# Substitutions in a minibinder against a Bacillota NUDIX hydrolase

Target, a NUDIX hydrolase from Bacillota: MELTETKLSGHTVYHGRIVNIHMDEVRLPNGKTSQREIVEHPGGVVILPLDERMQVVTVTQYRYAMGMAMTELPAGKLEPGERSDPTSAALRELHEEIGAVPGSFVPLGVLHSSPGIFTETLYLYLARDLTFDAPDPDEDEFLRIERIPFDTMVQRIMDGEITDAKTVATVLKTKVRLHL

Starting minibinder: SLEGQEIKVMPARLTFKDKEGELQDLKVIVGVQIDDEGEIYVYPYVQKGQKADKALVKEHAKKFVKELLKQ

Co-folded model of the target and the binder:
């Protein structure tokens, strides 16, 4: 069965600083029409920085949309000009947020955050052999940086304490890759 | 880059003349990956506070890595 849906028409309902939202009419494989709500996002990078003591360098910040502070891996949005080179963007983001330069950097693949409506593609990385420069945070960034043992990260994921999807996915992919 | 293949990362200092003939002297962080065919891929990040033509930085980062590998 052909699964493709064909765009028939569409219009933009919102232009934001980060996202654009549009509504499309599509033709389904059975010939009927339907509507699709699409949130366009530039995508991002996610980095698991793992130190020599098997600790994950995390950031905790307030997530306004969730109304709570959340512990996550370092991550950032792709800027214009970075969309064709997410690896360089990931090296930039790691350096800017926690001051780290890795000796080893491994792409772990991609993650689509919520493909039913959201075009966010996240590029995942494992960073090891870390050297730390002086951190260079933006003046308006309010981050708590913490080193958490890898096994503790896994335990907090399994008990529902860590709920950020990109962090869960990247930690668990790293666990499998490294046989931990 | 190839999924799952390790990227070696190093600091570099790139010195070159831009297309207008102006000398550039940049601090960069360069990821390096070499495929099974021996082709070199570079992922440069120009450290904060410096302006650079991204295409030239990538070109010269690749030259830097090639020269380093001759050693």

Every structure and every effect on binding described here was computed, not measured.

1. Put simply, Ile29Glu + Lys48Val made the binder's predicted grip on the target far weaker. Ile29 had rested against target His95 and Val101, whereas glutamate kept only Val101, and valine lost Lys48's salt bridge to target Asp138. Binder Val9 and Tyr45 also left target Leu91. Placing a charge at a largely nonpolar contact was a plausible cause, and the starting design remained the baseline.

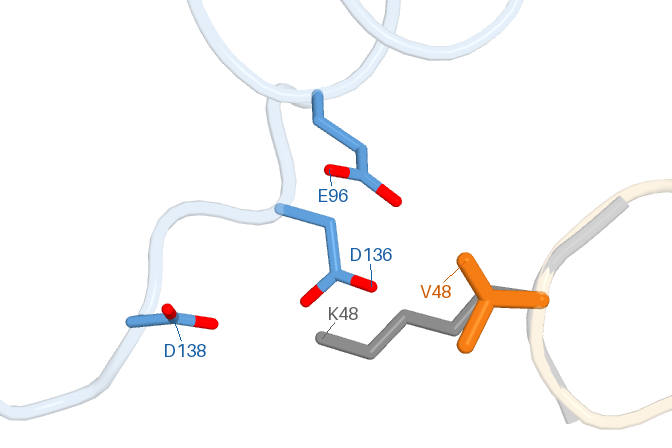
Lys48Val near target Glu96, Asp136 and Asp138, with the old side chain gray, the new one orange and target residues blue. These views use one predicted model apiece and draw its polar contacts as dashes; the text counts only contacts that most of the models share.

2. In this binder, Lys48Ala + Lys54Glu left predicted binding about the same. Alanine also gave up the salt bridge to target Asp138, while position 54 stayed at the fringe. That bridge therefore seemed dispensable, which cast suspicion on Ile29Glu in the previous variant. Neither substitution was kept.

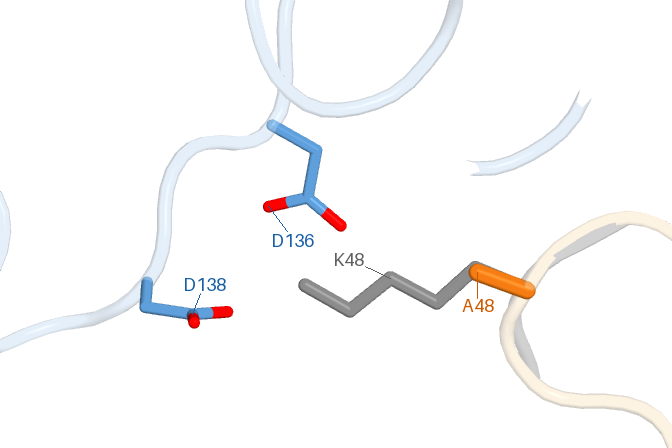
Lys48Ala near target Asp136 and Asp138.

3. The binder bearing Gln5Leu + Pro11Arg was predicted to engage the target more tightly than the baseline. Pro11 had made no lasting contact, but arginine lay against target Val101, hydrogen-bonded to Thr131 and formed a salt bridge with Asp133. Its long stem and charged tip suited this mix of nonpolar and polar partners. Leu5, like glutamine, only grazed target Phe105 and Pro107, so arginine was the likelier contributor. This variant became the baseline.

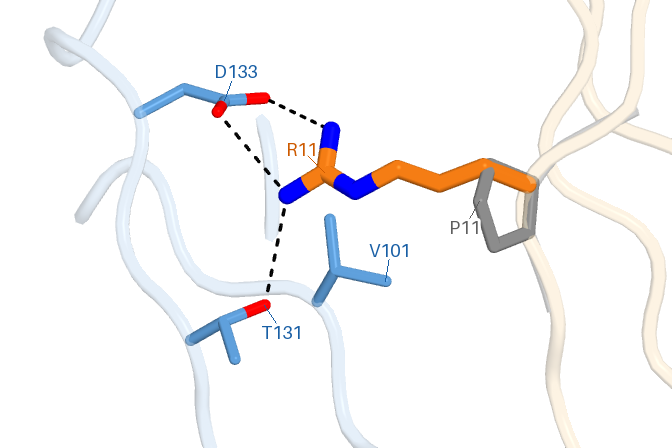
Pro11Arg near target Val101, Thr131 and Asp133.

4. When Val9Ile + Lys54Ile was made, predicted binding went down sharply. Isoleucine retained Val9's contacts with target Leu91 and Pro102 but lost the backbone hydrogen bond to Gly103, and binder Arg11 let go of target Thr131. Since position 54 had been marginal, the extra bulk at position 9 may have pushed the binder's first strand out of place. The baseline stood.

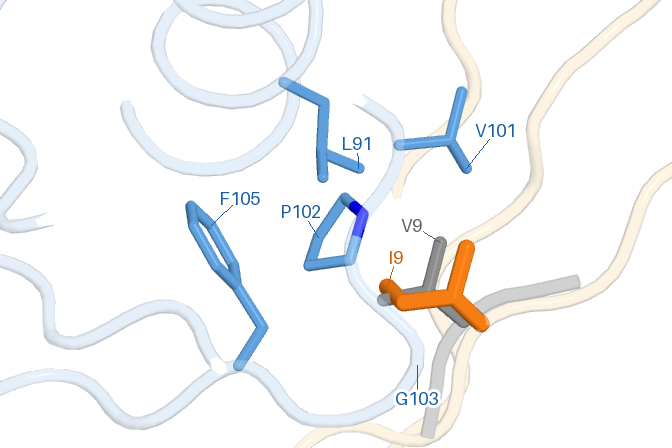
Val9Ile among target Leu91, Val101, Pro102, Gly103 and Phe105.

5. Against the target, Glu6Gln + Tyr45Gln made for a far worse binder in the predictions, and was dropped. Gln6 preserved glutamate's contacts with target Ser104 and Val106. Gln45 still reached target Leu91 and Arg92 but no longer His95, and binder Tyr43 left target Ser88. The broad aromatic ring probably covered this target helix better than a slim amide could.

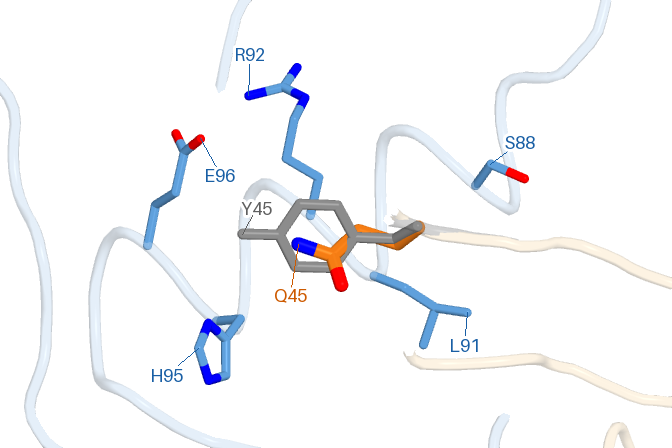
Tyr45Gln near target Ser88, Leu91, Arg92, His95 and Glu96.

6. Leu2Ser + Gly4Val + Arg11Lys loosened the binder's predicted hold, and was not kept. Ser2 lost a faint contact, and Val4 lost glycine's backbone hydrogen bonds to target Pro107 and Arg177. Binder Glu3 came away from target Leu108 and Gly109. Lys11 kept the salt bridge to target Asp133 but not the contacts with Val101 and Thr131, suggesting that charge alone did not reproduce arginine's role.

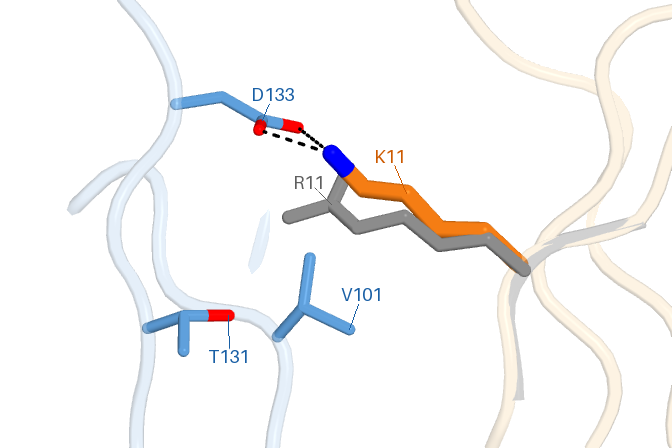
Arg11Lys near target Val101, Thr131 and Asp133.

7. In this binder, Glu3Leu + Leu23Glu did not appreciably alter predicted binding. Leu3 held on to target Leu108 while giving up Gly109, and position 23 lay outside the interface before and after. Position 3 apparently did not require a negative charge. The baseline was retained.

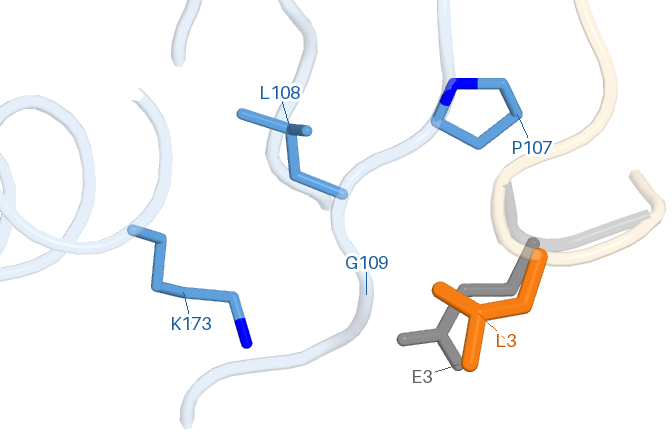
Glu3Leu near target Pro107, Leu108, Gly109 and Lys173.

8. The binder bearing Leu2Ile + Gly4Pro + Arg11Pro was predicted to engage the target far less tightly than the baseline, which stayed in place. Ile2 made no lasting contact. Pro4 leaned on target Pro107 but, lacking a backbone NH, could not donate a hydrogen bond, and binder Glu3 again came loose. Restoring Pro11 erased all of arginine's contacts, so both ends of the first strand lost support.

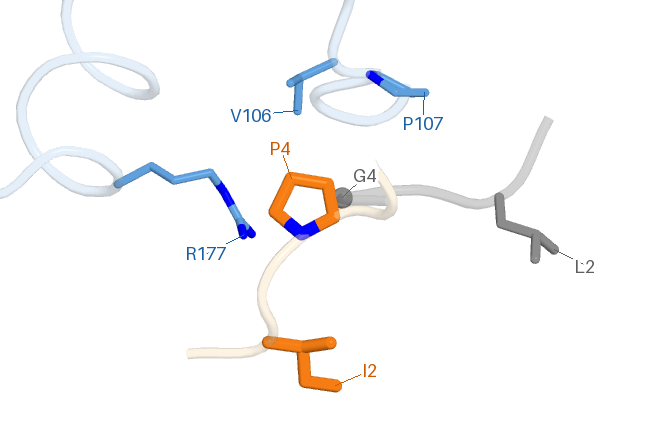
Gly4Pro and Leu2Ile near target Val106, Pro107 and Arg177.

9. With Arg11Lys + Gly31Asp, predicted binding fell steeply, and the variant was discarded. The binder could not be placed reliably on the target, so no new contacts could be read. Lys11 had been compatible with a defined complex in variant 6, which pointed to Asp31. Glycine there had skimmed target Leu91, and a charged side chain may not have fitted that nonpolar spot.

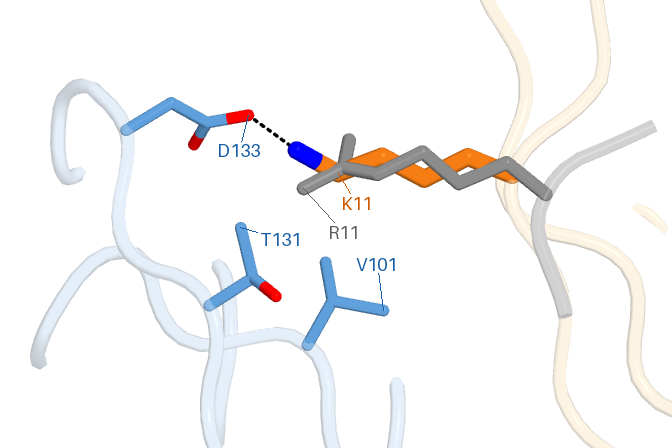
Arg11Lys shown with target Val101, Thr131 and Asp133.

10. Against the target, Glu6Asp + Ile7His + Gln33Ser made for a worse predicted binder, and was set aside. Asp6 and His7 kept most of the old contacts and each added a hydrogen bond to the backbone of target Phe105, while Ser33 lost a slight touch on Pro107. The contacts did not readily explain the decline, although polar histidine may have suited target Phe105 and Pro107 less well than isoleucine.

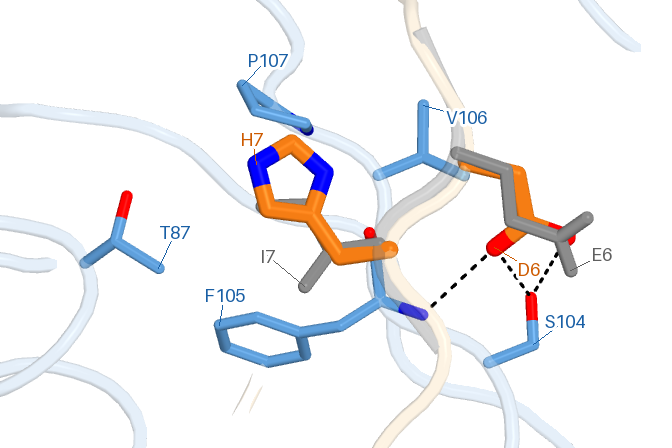
Ile7His and Glu6Asp near target Thr87, Ser104, Phe105, Val106 and Pro107.

11. Put simply, Leu5Ile + Glu6Asp + Arg11His made the predicted attachment far weaker. Position 5 stayed peripheral, and Asp6 again reached the backbone of target Phe105. His11, shorter than arginine and mostly uncharged, lost target Thr131 and Asp133 and only brushed Val101. Binder Val9 also lost target Leu91 and its backbone bond to Gly103, suggesting that the strand had loosened. Nothing was carried forward.

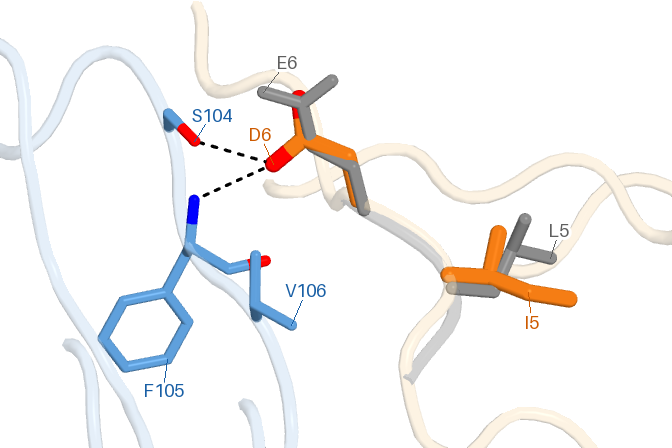
Glu6Asp and Leu5Ile near target Ser104, Phe105 and Val106.

12. In this binder, Met10Phe + Ile40Val + Gln47Ile boosted predicted binding. Gln47 had scarcely reached target His95, whereas isoleucine settled against it, offering nonpolar surface to the ring. Positions 10 and 40 stayed off the target but could have acted through the binder's fold, so the credit could not be assigned. Binder Lys58 gained a salt bridge to target Asp85, though that had also appeared in poorer variants. This became the new baseline.

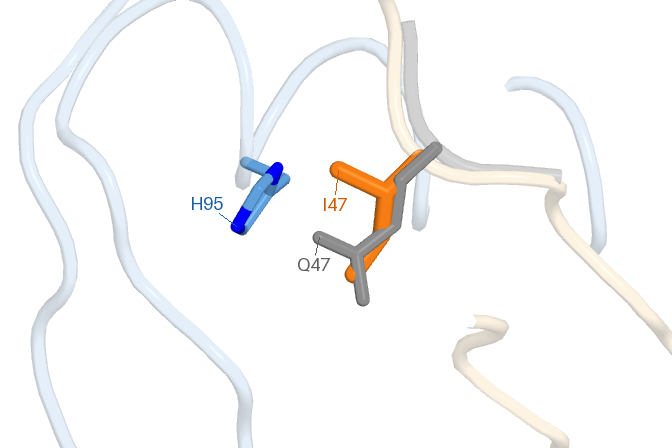
Gln47Ile beside target His95.

13. The binder bearing Gly4Leu + Phe16Leu was predicted to engage the target less tightly than the baseline, and was not adopted. Position 16 made no contact either way. Leu4 reached target Leu108 and bonded through its backbone to Arg177, but lost the backbone bond to Pro107 and displaced binder Glu3 from the target. Glycine's flexibility probably allowed a loop shape that other residues disfavored.

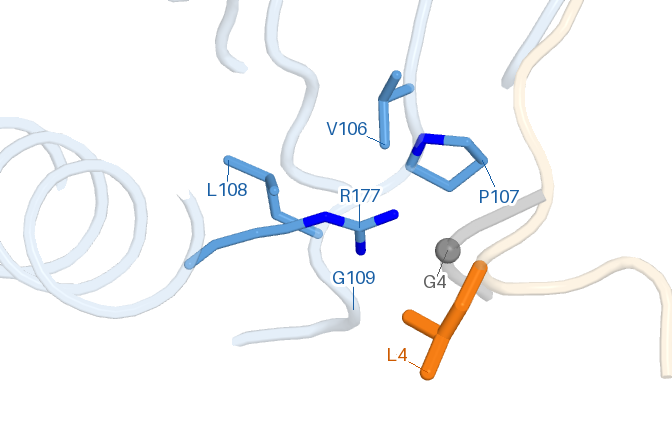
Gly4Leu near target Val106, Pro107, Leu108, Gly109 and Arg177.

14. When Glu6Gln + Val9Gly + Gln33Leu was made, predicted binding dropped a long way, leaving the baseline in place. Gln6 still hydrogen-bonded to target Ser104 with less close contact, and Leu33 lost a faint touch on Pro107. Gly9 added a backbone bond to target Pro102 but had no side chain to fill the space against Leu91 and Pro102. The extra bond seemingly could not replace that hydrophobic contact.

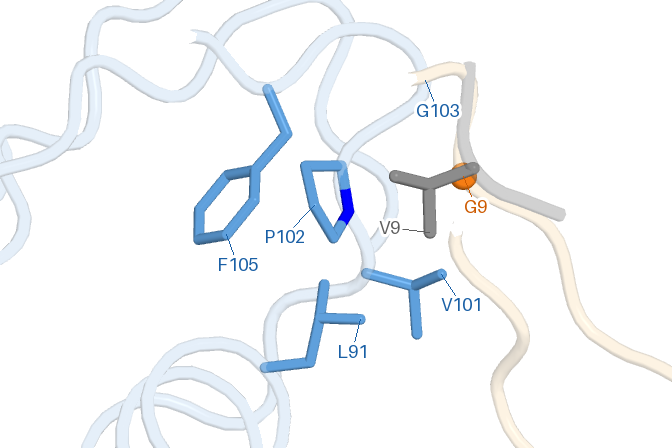
Val9Gly among target Leu91, Val101, Pro102, Gly103 and Phe105.

15. Against the target, Gly4Leu + Glu6Asp made for a poorer binder by prediction, and was dropped. Leu4 again traded the backbone bond with target Pro107 for contacts with Leu108 and Arg177, dislodging binder Glu3. The shorter Asp6 lost its hydrogen bond to target Ser104 here. The repeated loop rearrangement strengthened the case for glycine at position 4.

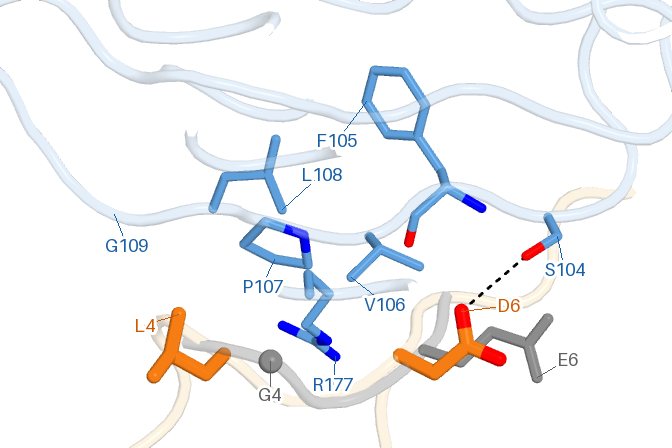
Glu6Asp and Gly4Leu along target Ser104 to Gly109, with Arg177.

16. Glu3Ala + Gln33Glu weakened the binder's predicted hold, so the baseline stood. Alanine only grazed target Leu108 and Gly109, Glu33 lost the light contact with Pro107, and the bridge from binder Lys58 to target Asp85 disappeared. Since leucine had been tolerated at position 3, size may have mattered more there than charge, although Glu33 could also have been responsible.

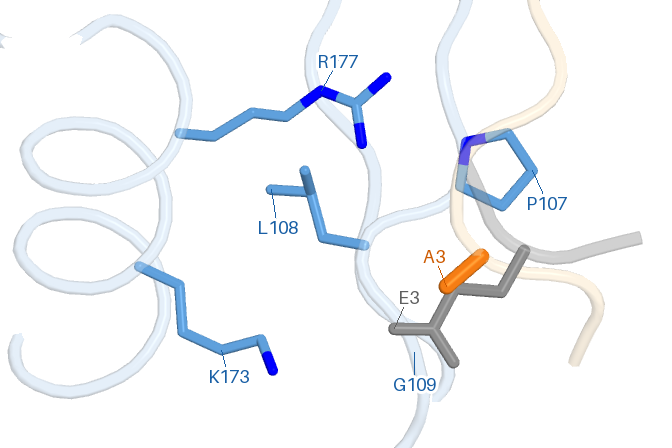
Glu3Ala near target Pro107, Leu108, Gly109, Lys173 and Arg177.

17. In this binder, Ile7Val + Tyr43Arg greatly reduced predicted binding, and was not retained. Val7 kept isoleucine's contacts and added target Thr87. Arg43 left target Ser88 and paired with Asp85, while binder Lys58 lost that same partner. The backbone bonds from binder Pro44 to target Ser88 and from binder Val9 to target Gly103 also vanished. Tyrosine's ring may have been needed to seat the binder on the helix.

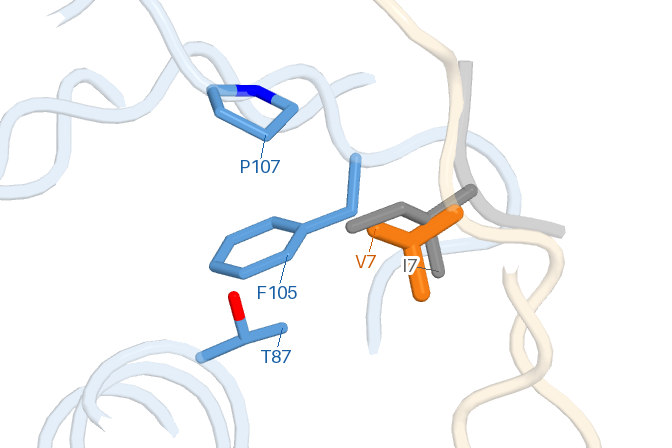
Ile7Val near target Thr87, Phe105 and Pro107.

18. The binder bearing Lys8Pro + Arg11Val + Ile47Val was predicted to engage the target far less tightly than the baseline, and was discarded. Val11 lost arginine's polar bonds and only skimmed target Val101, while Val47 fell almost out of reach of His95. Pro8 remained marginal but may have distorted the strand, since binder Glu3 and Gly4 also lost their contacts. A new bridge from binder Lys27 to target Asp133 did not make up the loss.

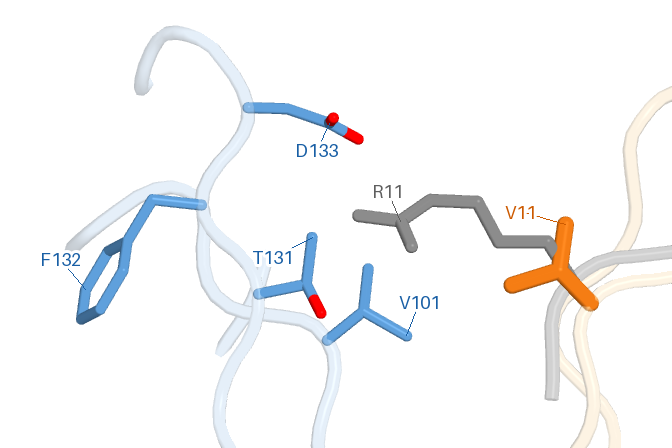
Arg11Val near target Val101, Thr131, Phe132 and Asp133.

The best design was variant 12, carrying Gln5Leu + Met10Phe + Pro11Arg + Ile40Val + Gln47Ile. It had a confidently modelled interface and was predicted to bind far better than the start.

Final sequence: SLEGLEIKVFRARLTFKDKEGELQDLKVIVGVQIDDEGEVYVYPYVIKGQKADKALVKEHAKKFVKELLKQ

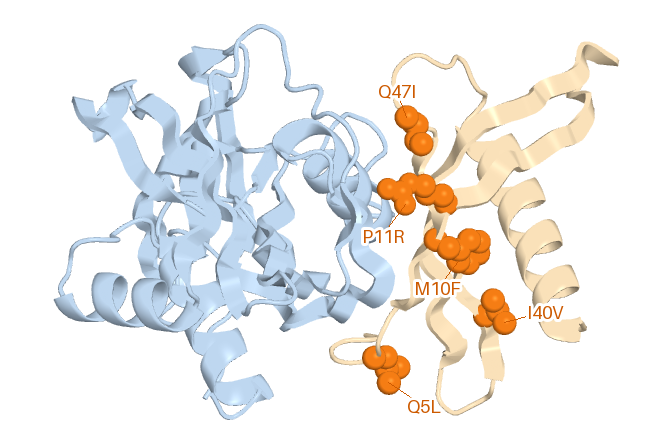
The final complex, with the target pale blue, the binder pale orange and side chains that differ from the start as orange spheres.

Although substitutions were never tested singly, the predictions favored a binder that paired its backbone with the target strand from Gly103 to Pro107, through binder Gly4, Ile7 and Val9. They favored glycine at position 4, a nonpolar residue at 7, valine's exact size at 9, and arginine at 11 to span target Val101, Thr131 and Asp133. Glu6 lay against target Ser104, and position 3 seemed to need some bulk but no charge.

Against the target helix from Thr87 to His95, the predictions favored aromatic Tyr43 and Tyr45, hydrophobic Ile29 and Ile47, and glycine at 31. They disfavored charge at binder positions 29, 31 and 43, proline at 4 or 8, and shorter side chains at 11. Extra hydrogen bonds or peripheral salt bridges did not rescue variants that lost the strand pairing or the nonpolar contacts beside it.